Design review of a helical minibinder against an Alteromonadaceae flavodoxin domain

The target was a flavodoxin domain-containing protein from Alteromonadaceae, and the sequence used may represent just one domain of it.

Target sequence: MAHITPPFEIIVGSVLGATEYVADAIKALCDELGFAANVHFQPDLNALDCNSTWIICSSTHGAGDLPDNIQPFYKELTSTSLGNTYYLIGLGDSSYDTYCGAAEKLHQQMQKAGAVELSAPFLIDVLQHPIPEDVAVEWLKQQLA

The site consisted largely of target loops, which carried Leu16, the polar stretch around Ser95 and Tyr96, and a mostly hydrophobic run from Val126 to Ile131. Helices beside them contributed Tyr21 and the acidic Glu133 and Asp134. The binder was an 87-residue minibinder that faced this surface with its first and second helices.

Starting binder sequence: GKKEKEKRKEEFKKILSRILKQFKELKEILKKAKENGDPDVDEEKEILKKRLDSLFDYLSNKFAGDPEFQKEIEKERKKVYDEIEKL

Predicted starting complex, target first:
Amino acid sequence: MAHITPPFEIIVGSVLGATEYVADAIKALCDELGFAANVHFQPDLNALDCNSTWIICSSTHGAGDLPDNIQPFYKELTSTSLGNTYYLIGLGDSSYDTYCGAAEKLHQQMQKAGAVELSAPFLIDVLQHPIPEDVAVEWLKQQLA
Amino acid sequence: GKKEKEKRKEEFKKILSRILKQFKELKEILKKAKENGDPDVDEEKEILKKRLDSLFDYLSNKFAGDPEFQKEIEKERKKVYDEIEKL
Repeated sequence: MAHITPPFEIIVGSVLGATEYVADAIKALCDELGFAANVHFQPDLNALDCNSTWIICSSTHGAGDLPDNIQPFYKELTSTSLGNTYYLIGLGDSSYDTYCGAAEKLHQQMQKAGAVELSAPFLIDVLQHPIPEDVAVEWLKQQLA
Repeated sequence: GKKEKEKRKEEFKKILSRILKQFKELKEILKKAKENGDPDVDEEKEILKKRLDSLFDYLSNKFAGDPEFQKEIEKERKKVYDEIEKL
């Protein structure tokens, strides 16, 4: 009974570059399919449409830390009630013990705030997929079909 | 055919361009970290190298068996690494 509700809010957490390419490719896919979507490279919870479906794309830095740019969003999220739906895409480097730890933190906090996952988090190992946007777009196409 | 070769060459150029664009963005991040006196700059430099190796290895594997493309990949990889060493 969970539904997608455009316009999508594409929320980006990024360290060292690859997640922006994922977000841009997802935006391009949304445009191709006729879904309105907004990309947020410095996400501000107060500027997001909390009644729409969110697509959260985040890499992980070091020991499973949230990227600096998404930490204010995460902090605001801890005191927010939600009811919307979301997808979560995590980028990680499998040479680290805490592979995709930021995605896990965001996933848990979205659930805690009351949001409803549309699918299990999609985790991309950038060592196996150095062009992760191709994999992310293919996955999201399947979700939106 | 001739059309398949042109399509494959266009794909190669697209992926190489994407790699080089990401390198320029990562280089700018590293420069800012160095300007700010970030104590982790040497570690970030090594992460950048590892990341770029993954990208160039991906391109090399995707175009395995194409000696002309392999030459270009290694030429670009060397240029990128030489630039990183200057940082």

All structures and binding effects described here were computed, and however plausible they seem, none was measured. A script chose the mutations, and each candidate was built on and compared with the reference, meaning the best design up to that point.

1. L55I changed a residue on the binder's second helix, where leucine rested against the target's Pro130. For this variant, the interface was predicted to bind worse, and the starting design remained the reference. No reliable pose emerged, so the new contacts were unknown. Isoleucine is as hydrophobic as leucine but branches nearer the backbone, which suggested that shape mattered here and that greasiness alone was not enough.

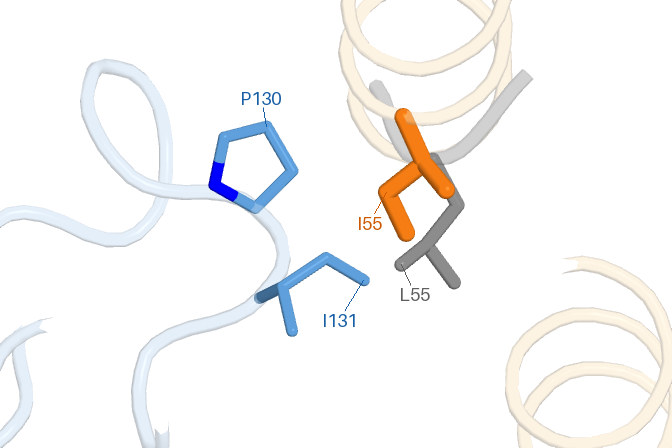
L55I is shown beside the target's Pro130 and Ile131, with the old side chain in gray, the new one in orange and target residues in blue. These views use one predicted model apiece and draw its polar contacts as dashes; the description keeps to bonds found in a majority of the models.

2. R51E reversed the charge of a second-helix arginine that lay against the target's Val126. The variant's predicted affinity decreased, and the mutation was dropped. The complex could not be placed with confidence. Glutamate may have been too short to cover the valine as the arginine's long stem did, and its negative charge may have been unwelcome on a target rich in acidic residues.

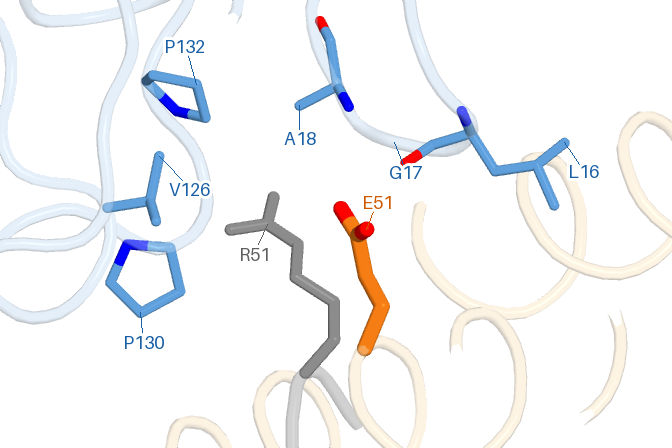
R51E is shown with the target's Leu16, Gly17, Ala18, Val126, Pro130 and Pro132.

3. R51M and L55K together replaced the binder residues touching the target's Val126 and Pro130, respectively. Given both mutations, predicted binding dropped sharply, and neither was kept. The model offered no trustworthy arrangement of the chains. The pair removed a charge at one position and introduced one a helical turn away, beside a hydrophobic loop. Either change could have done the damage, and this candidate could not separate them.

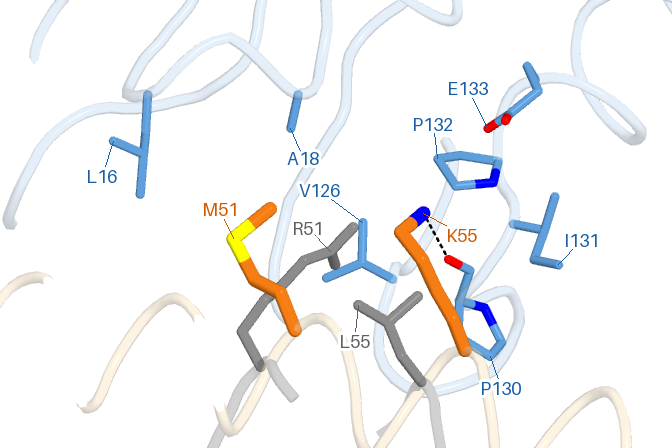
R51M and L55K are shown with the target's Leu16, Ala18, Val126, Pro130, Ile131, Pro132 and Glu133.

4. Y58W enlarged an aromatic residue on the second helix that leaned on the target's Pro130 and Ile131. The mutation was predicted to destabilize the complex greatly, so Tyr58 stayed. Its pose was too uncertain to read. Aromatic rings often sit well against proline, but the larger indole may not have fitted the space that tyrosine occupied.

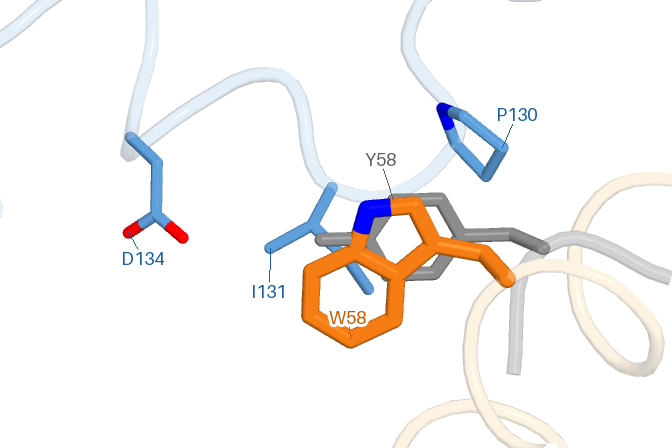
Y58W is shown with the target's Pro130, Ile131 and Asp134.

5. K50R exchanged one basic residue for another on the second helix, where lysine donated a hydrogen bond to the target's Ser95. The modelled interface bound about as well as before, and the reference was unchanged. Arginine made the same bond, while the binder's neighboring Arg51 lost its contact with Val126. Either long, flexible donor seemed able to serve the serine.

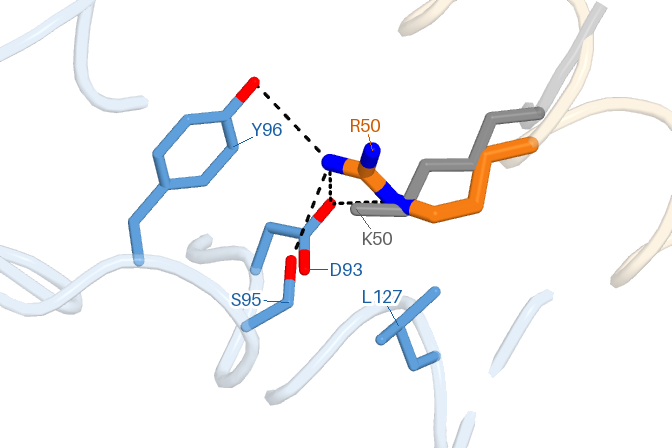
K50R is shown with the target's Asp93, Ser95, Tyr96 and Leu127.

6. I47H put histidine in place of a second-helix isoleucine that only grazed the target's Tyr96. Predicted affinity increased, and this candidate became the reference. His47 hydrogen-bonded to the target's Ser95 and nestled against both Ser95 and Tyr96. The binder's Glu44 also gained a hydrogen bond and close contact with Tyr96, although on the first helix Gln22 lost its packing against the target's Tyr21 and Glu25 its hydrogen bond to it. The likely advantage was that histidine offered both a flat ring and polar nitrogens to a loop with aromatic and hydroxyl groups.

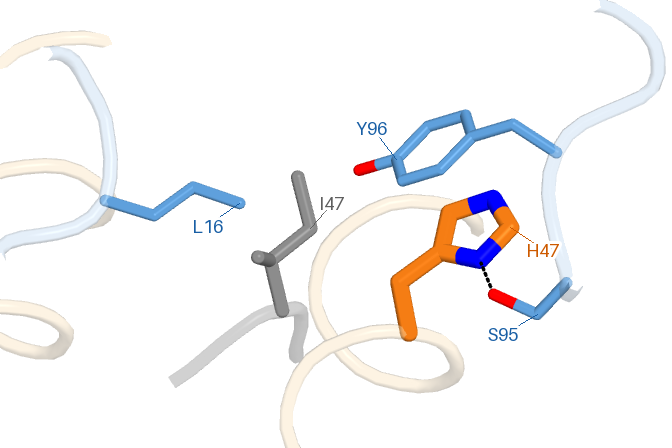
I47H is shown with the target's Leu16, Ser95 and Tyr96.

7. K21R altered a first-helix lysine that, in the new reference, made only slight contact with the target's Tyr21. Computed binding stayed roughly level, and the mutation was not carried forward. Arg21 lay against the tyrosine and formed a hydrogen bond with it. These added contacts brought no clear benefit, perhaps because ordering a flexible, exposed side chain cost about as much as they returned.

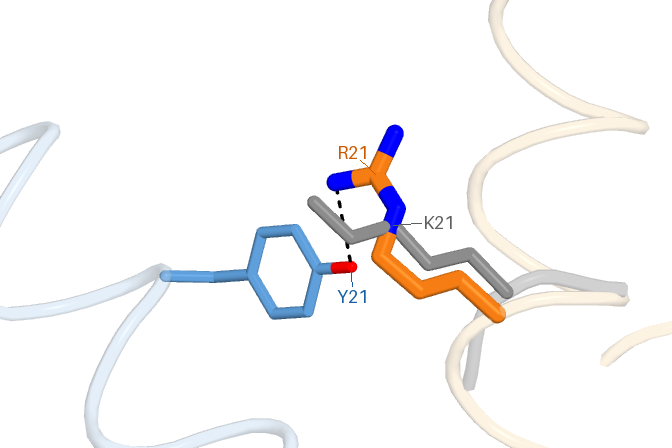
K21R is shown with the target's Tyr21.

8. R18H replaced a first-helix arginine that lay against the target's Tyr21 and Ile131 and formed a salt bridge with Glu133. The predicted outcome was a far less stable complex, and Arg18 was retained. No dependable binding geometry was found. Histidine is shorter and mostly uncharged at neutral pH, so it probably could not reproduce the arginine's pairing with the glutamate.

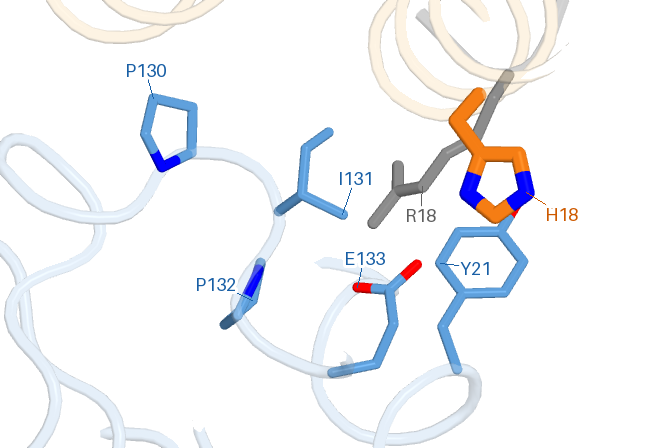
R18H is shown with the target's Tyr21, Pro130, Ile131, Pro132 and Glu133.

9. R18D placed an acid at the same binder position, again removing the arginine that met the target's Tyr21, Ile131 and Glu133. This interface was predicted to bind far worse, and the candidate was set aside. Its docking was also unresolved. Aspartate would be expected to lack the reach for the nonpolar contacts and to put a negative charge near Glu133, where a positive one had been.

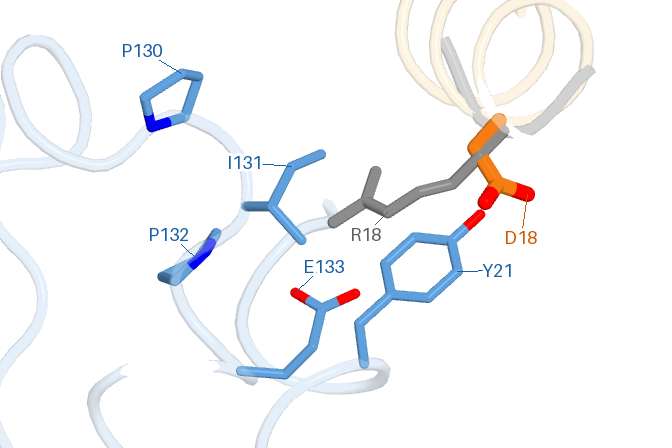
R18D is shown with the variant laid onto the earlier design's pose, beside the target's Tyr21, Pro130, Ile131, Pro132 and Glu133.

10. I29R and S54W changed both interface helices. On the first, Ile29 touched the target's Leu16; on the second, Ser54 sat against the target's Leu127 and hydrogen-bonded to its backbone. Predicted affinity decreased steeply, and both mutations were discarded. The model did not settle on a credible pose. Arginine brought charge to a hydrophobic contact, and tryptophan put great bulk where a small hydroxyl had approached the backbone. Both were plausible liabilities, but neither was tested alone.

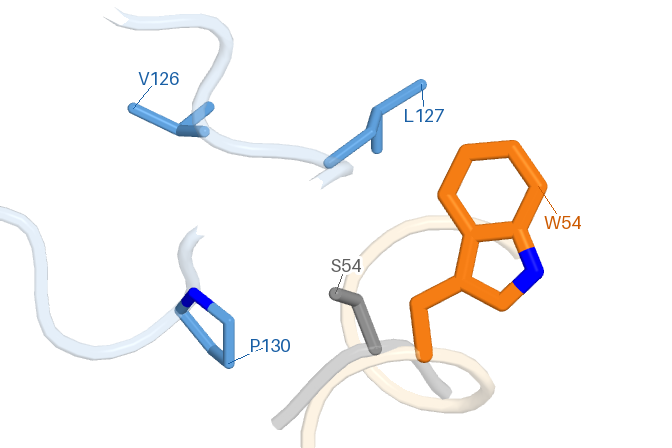
S54W is shown with the target's Val126, Leu127 and Pro130.

11. R18I and H47Q replaced the binder arginine that engaged the target's Tyr21, Ile131 and Glu133, along with the histidine that engaged Ser95 and Tyr96. Modelled binding fell a long way, and the reference stood. The new contacts could not be established. Isoleucine could not form a salt bridge, and glutamine kept hydrogen-bonding ability but lacked a ring. Given the earlier results, losing Arg18 might have been sufficient, so little could be concluded about glutamine at position 47.

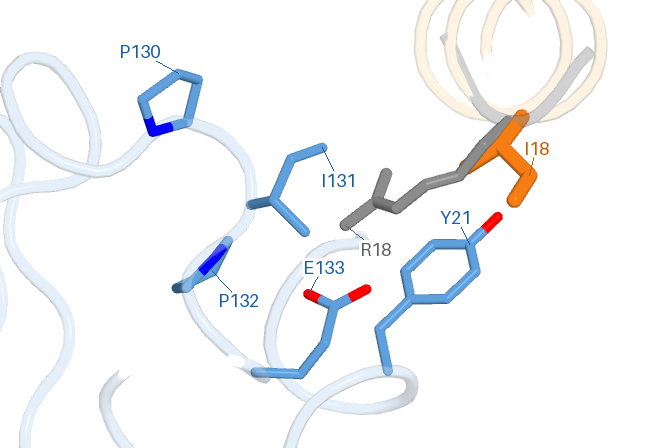
R18I is shown with the variant laid onto the earlier design's pose, beside the target's Tyr21, Pro130, Ile131, Pro132 and Glu133.

12. E44A trimmed the second-helix glutamate that touched and hydrogen-bonded to the target's Tyr96. The mutation left the predicted stability of the complex essentially unchanged, and the reference kept Glu44. Alanine made no persistent target contact, while the binder's Glu25 regained its hydrogen bond to Tyr21. The Glu44 contact therefore looked dispensable, unless the regained bond offset its loss. This also pointed to His47's own contacts as the likelier source of the gain in candidate 6.

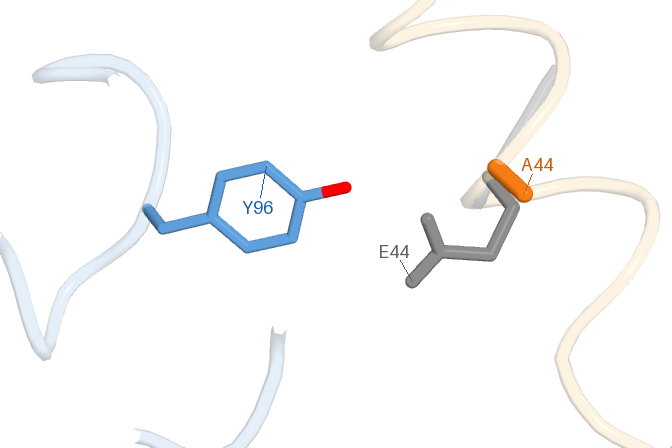
E44A is shown with the target's Tyr96.

13. E25P and E44K replaced a pair of binder glutamates. Glu25, on the first helix, only brushed the target's Gly17 and Tyr21, while Glu44 was bonded to Tyr96. The interface was predicted to bind much worse, and neither mutation was adopted. No convincing pose was obtained. Proline lacks the amide hydrogen that a helix needs and may have distorted the first helix. That made it the natural suspect, especially as position 44 had tolerated alanine, but harm from the charge reversal could not be excluded.

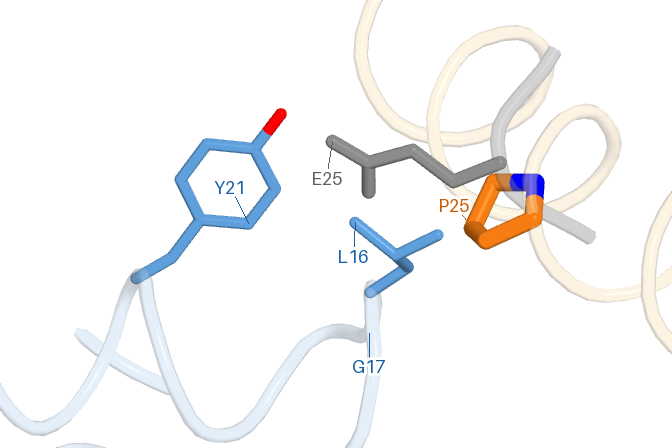
E25P is shown with the target's Leu16, Gly17 and Tyr21.

14. L55N made the second-helix residue beside the target's Pro130 polar. The variant's predicted affinity increased, and it became the reference, carrying I47H with it. Asn55 still touched Pro130 and now hydrogen-bonded to the target backbone at Val126 and Leu127. Elsewhere on the binder, Ile19 met Pro130, His47 added a bond to the Ser95 backbone and Lys50 moved against Ser95, while Tyr58 lost contact with Ile131. The loop's hydrophobic side chains apparently left backbone groups available to a short amide. Leucine and isoleucine could not bond to those groups, and lysine, tried only in a pair, was longer and charged.

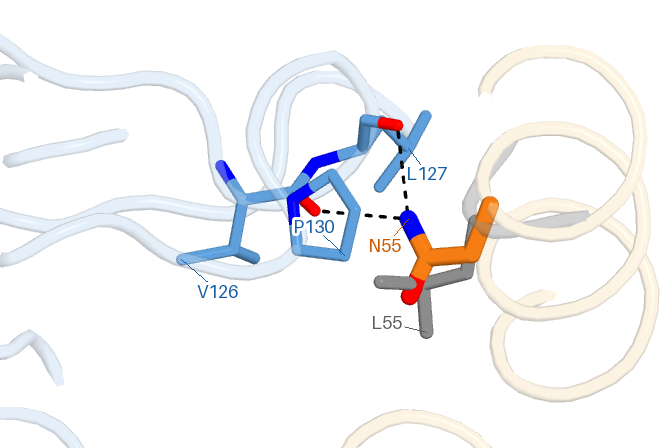
L55N is shown with the old binder laid onto the new pose, beside the target's Val126, Leu127 and Pro130.

15. R18M substituted a long, neutral side chain for the binder arginine that contacted the target's Tyr21 and Ile131 and paired with Glu133. Predicted binding dropped heavily, so the arginine stayed. Methionine preserved the contacts with Tyr21 and Ile131 but lost the salt bridge. The binder's Gln22 gained a hydrogen bond to the Pro130 backbone and Glu25 one to Tyr21, while Ser54 lost one to Gln128. Because the nonpolar contacts survived, this was the clearest sign that the positive charge mattered, consistent with every other replacement at position 18.

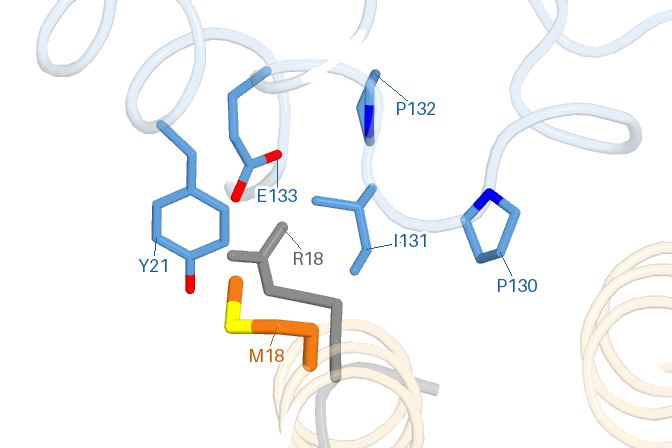
R18M is shown with the target's Tyr21, Pro130, Ile131, Pro132 and Glu133.

16. E25Q and R77K combined a first-helix mutation with one on the third helix. Glu25 now made only glancing contact with the target's Leu16, and Arg77 had no lasting target contact. Together they were predicted to stabilize the complex, and the candidate became the reference. Gln25 hydrogen-bonded to the Leu16 backbone, while Lys77 stayed clear of the target. The binder's Lys21 gained a hydrogen bond to Tyr21, and Ile19 lost contact with Pro130. Glutamine can donate a hydrogen bond where charged glutamate cannot, which offered a plausible explanation, but the mutations were not separated and an indirect effect of R77K remained possible.

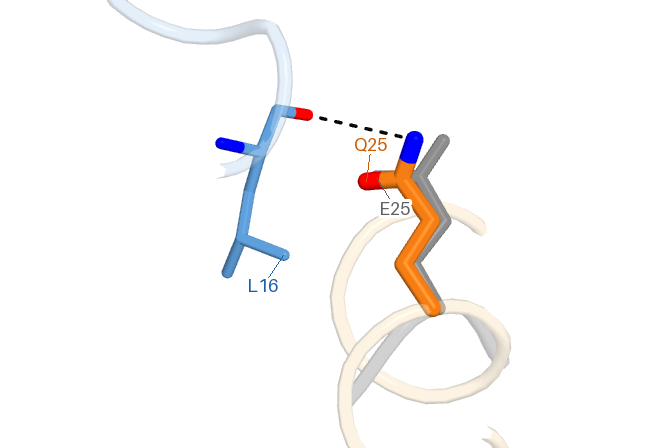
E25Q is shown with the target's Leu16.

Candidate 16 was the best design overall, carrying E25Q, I47H, L55N and R77K. It was predicted to bind far better than the starting design, and its interface was modelled with confidence.

Final binder sequence: GKKEKEKRKEEFKKILSRILKQFKQLKEILKKAKENGDPDVDEEKEHLKKRLDSNFDYLSNKFAGDPEFQKEIEKEKKKVYDEIEKL

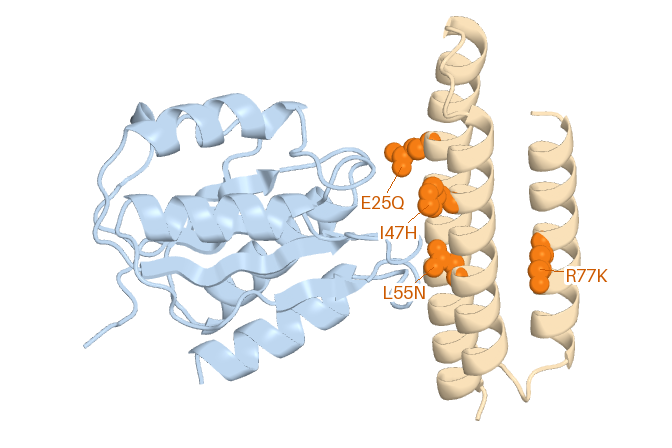
The whole final complex is shown with the target in pale blue, the binder in pale orange and the side chains that differ from the start as orange spheres.

On the binder's first helix, the predictions favored arginine at position 18 above all, spanning the target's Tyr21 and Ile131 and pairing with Glu133. In the final model, the binder's Lys14 formed a salt bridge with the target's Asp134 and Ile15 covered Pro130 and Ile131, though neither position was varied. The target's Leu16 was met by hydrophobic Leu26 and Ile29, with a neutral amide at position 25 bonding to its backbone.

On the second helix, the predictions favored histidine at position 47 against the target's Ser95 and Tyr96, and asparagine at position 55 for the backbone of Val126 and Leu127. The small polar Ser54 also bonded to that loop, with the long Arg51 lying along it and Tyr58 against Pro130. Binder positions 21 and 50 accepted either lysine or arginine, and position 44 tolerated alanine.

The predictions argued against removing the positive charge at position 18, or placing an acid at 51, isoleucine at 55 or tryptophan at 58. Proline at 25, arginine at 29, tryptophan at 54 and lysine at 55 were also suspect, although each appeared only alongside another mutation. Overall, they favored keeping the charge pairing and close hydrophobic fit while adding compact, neutral hydrogen-bonding side chains where the target's loops exposed hydroxyl or backbone groups.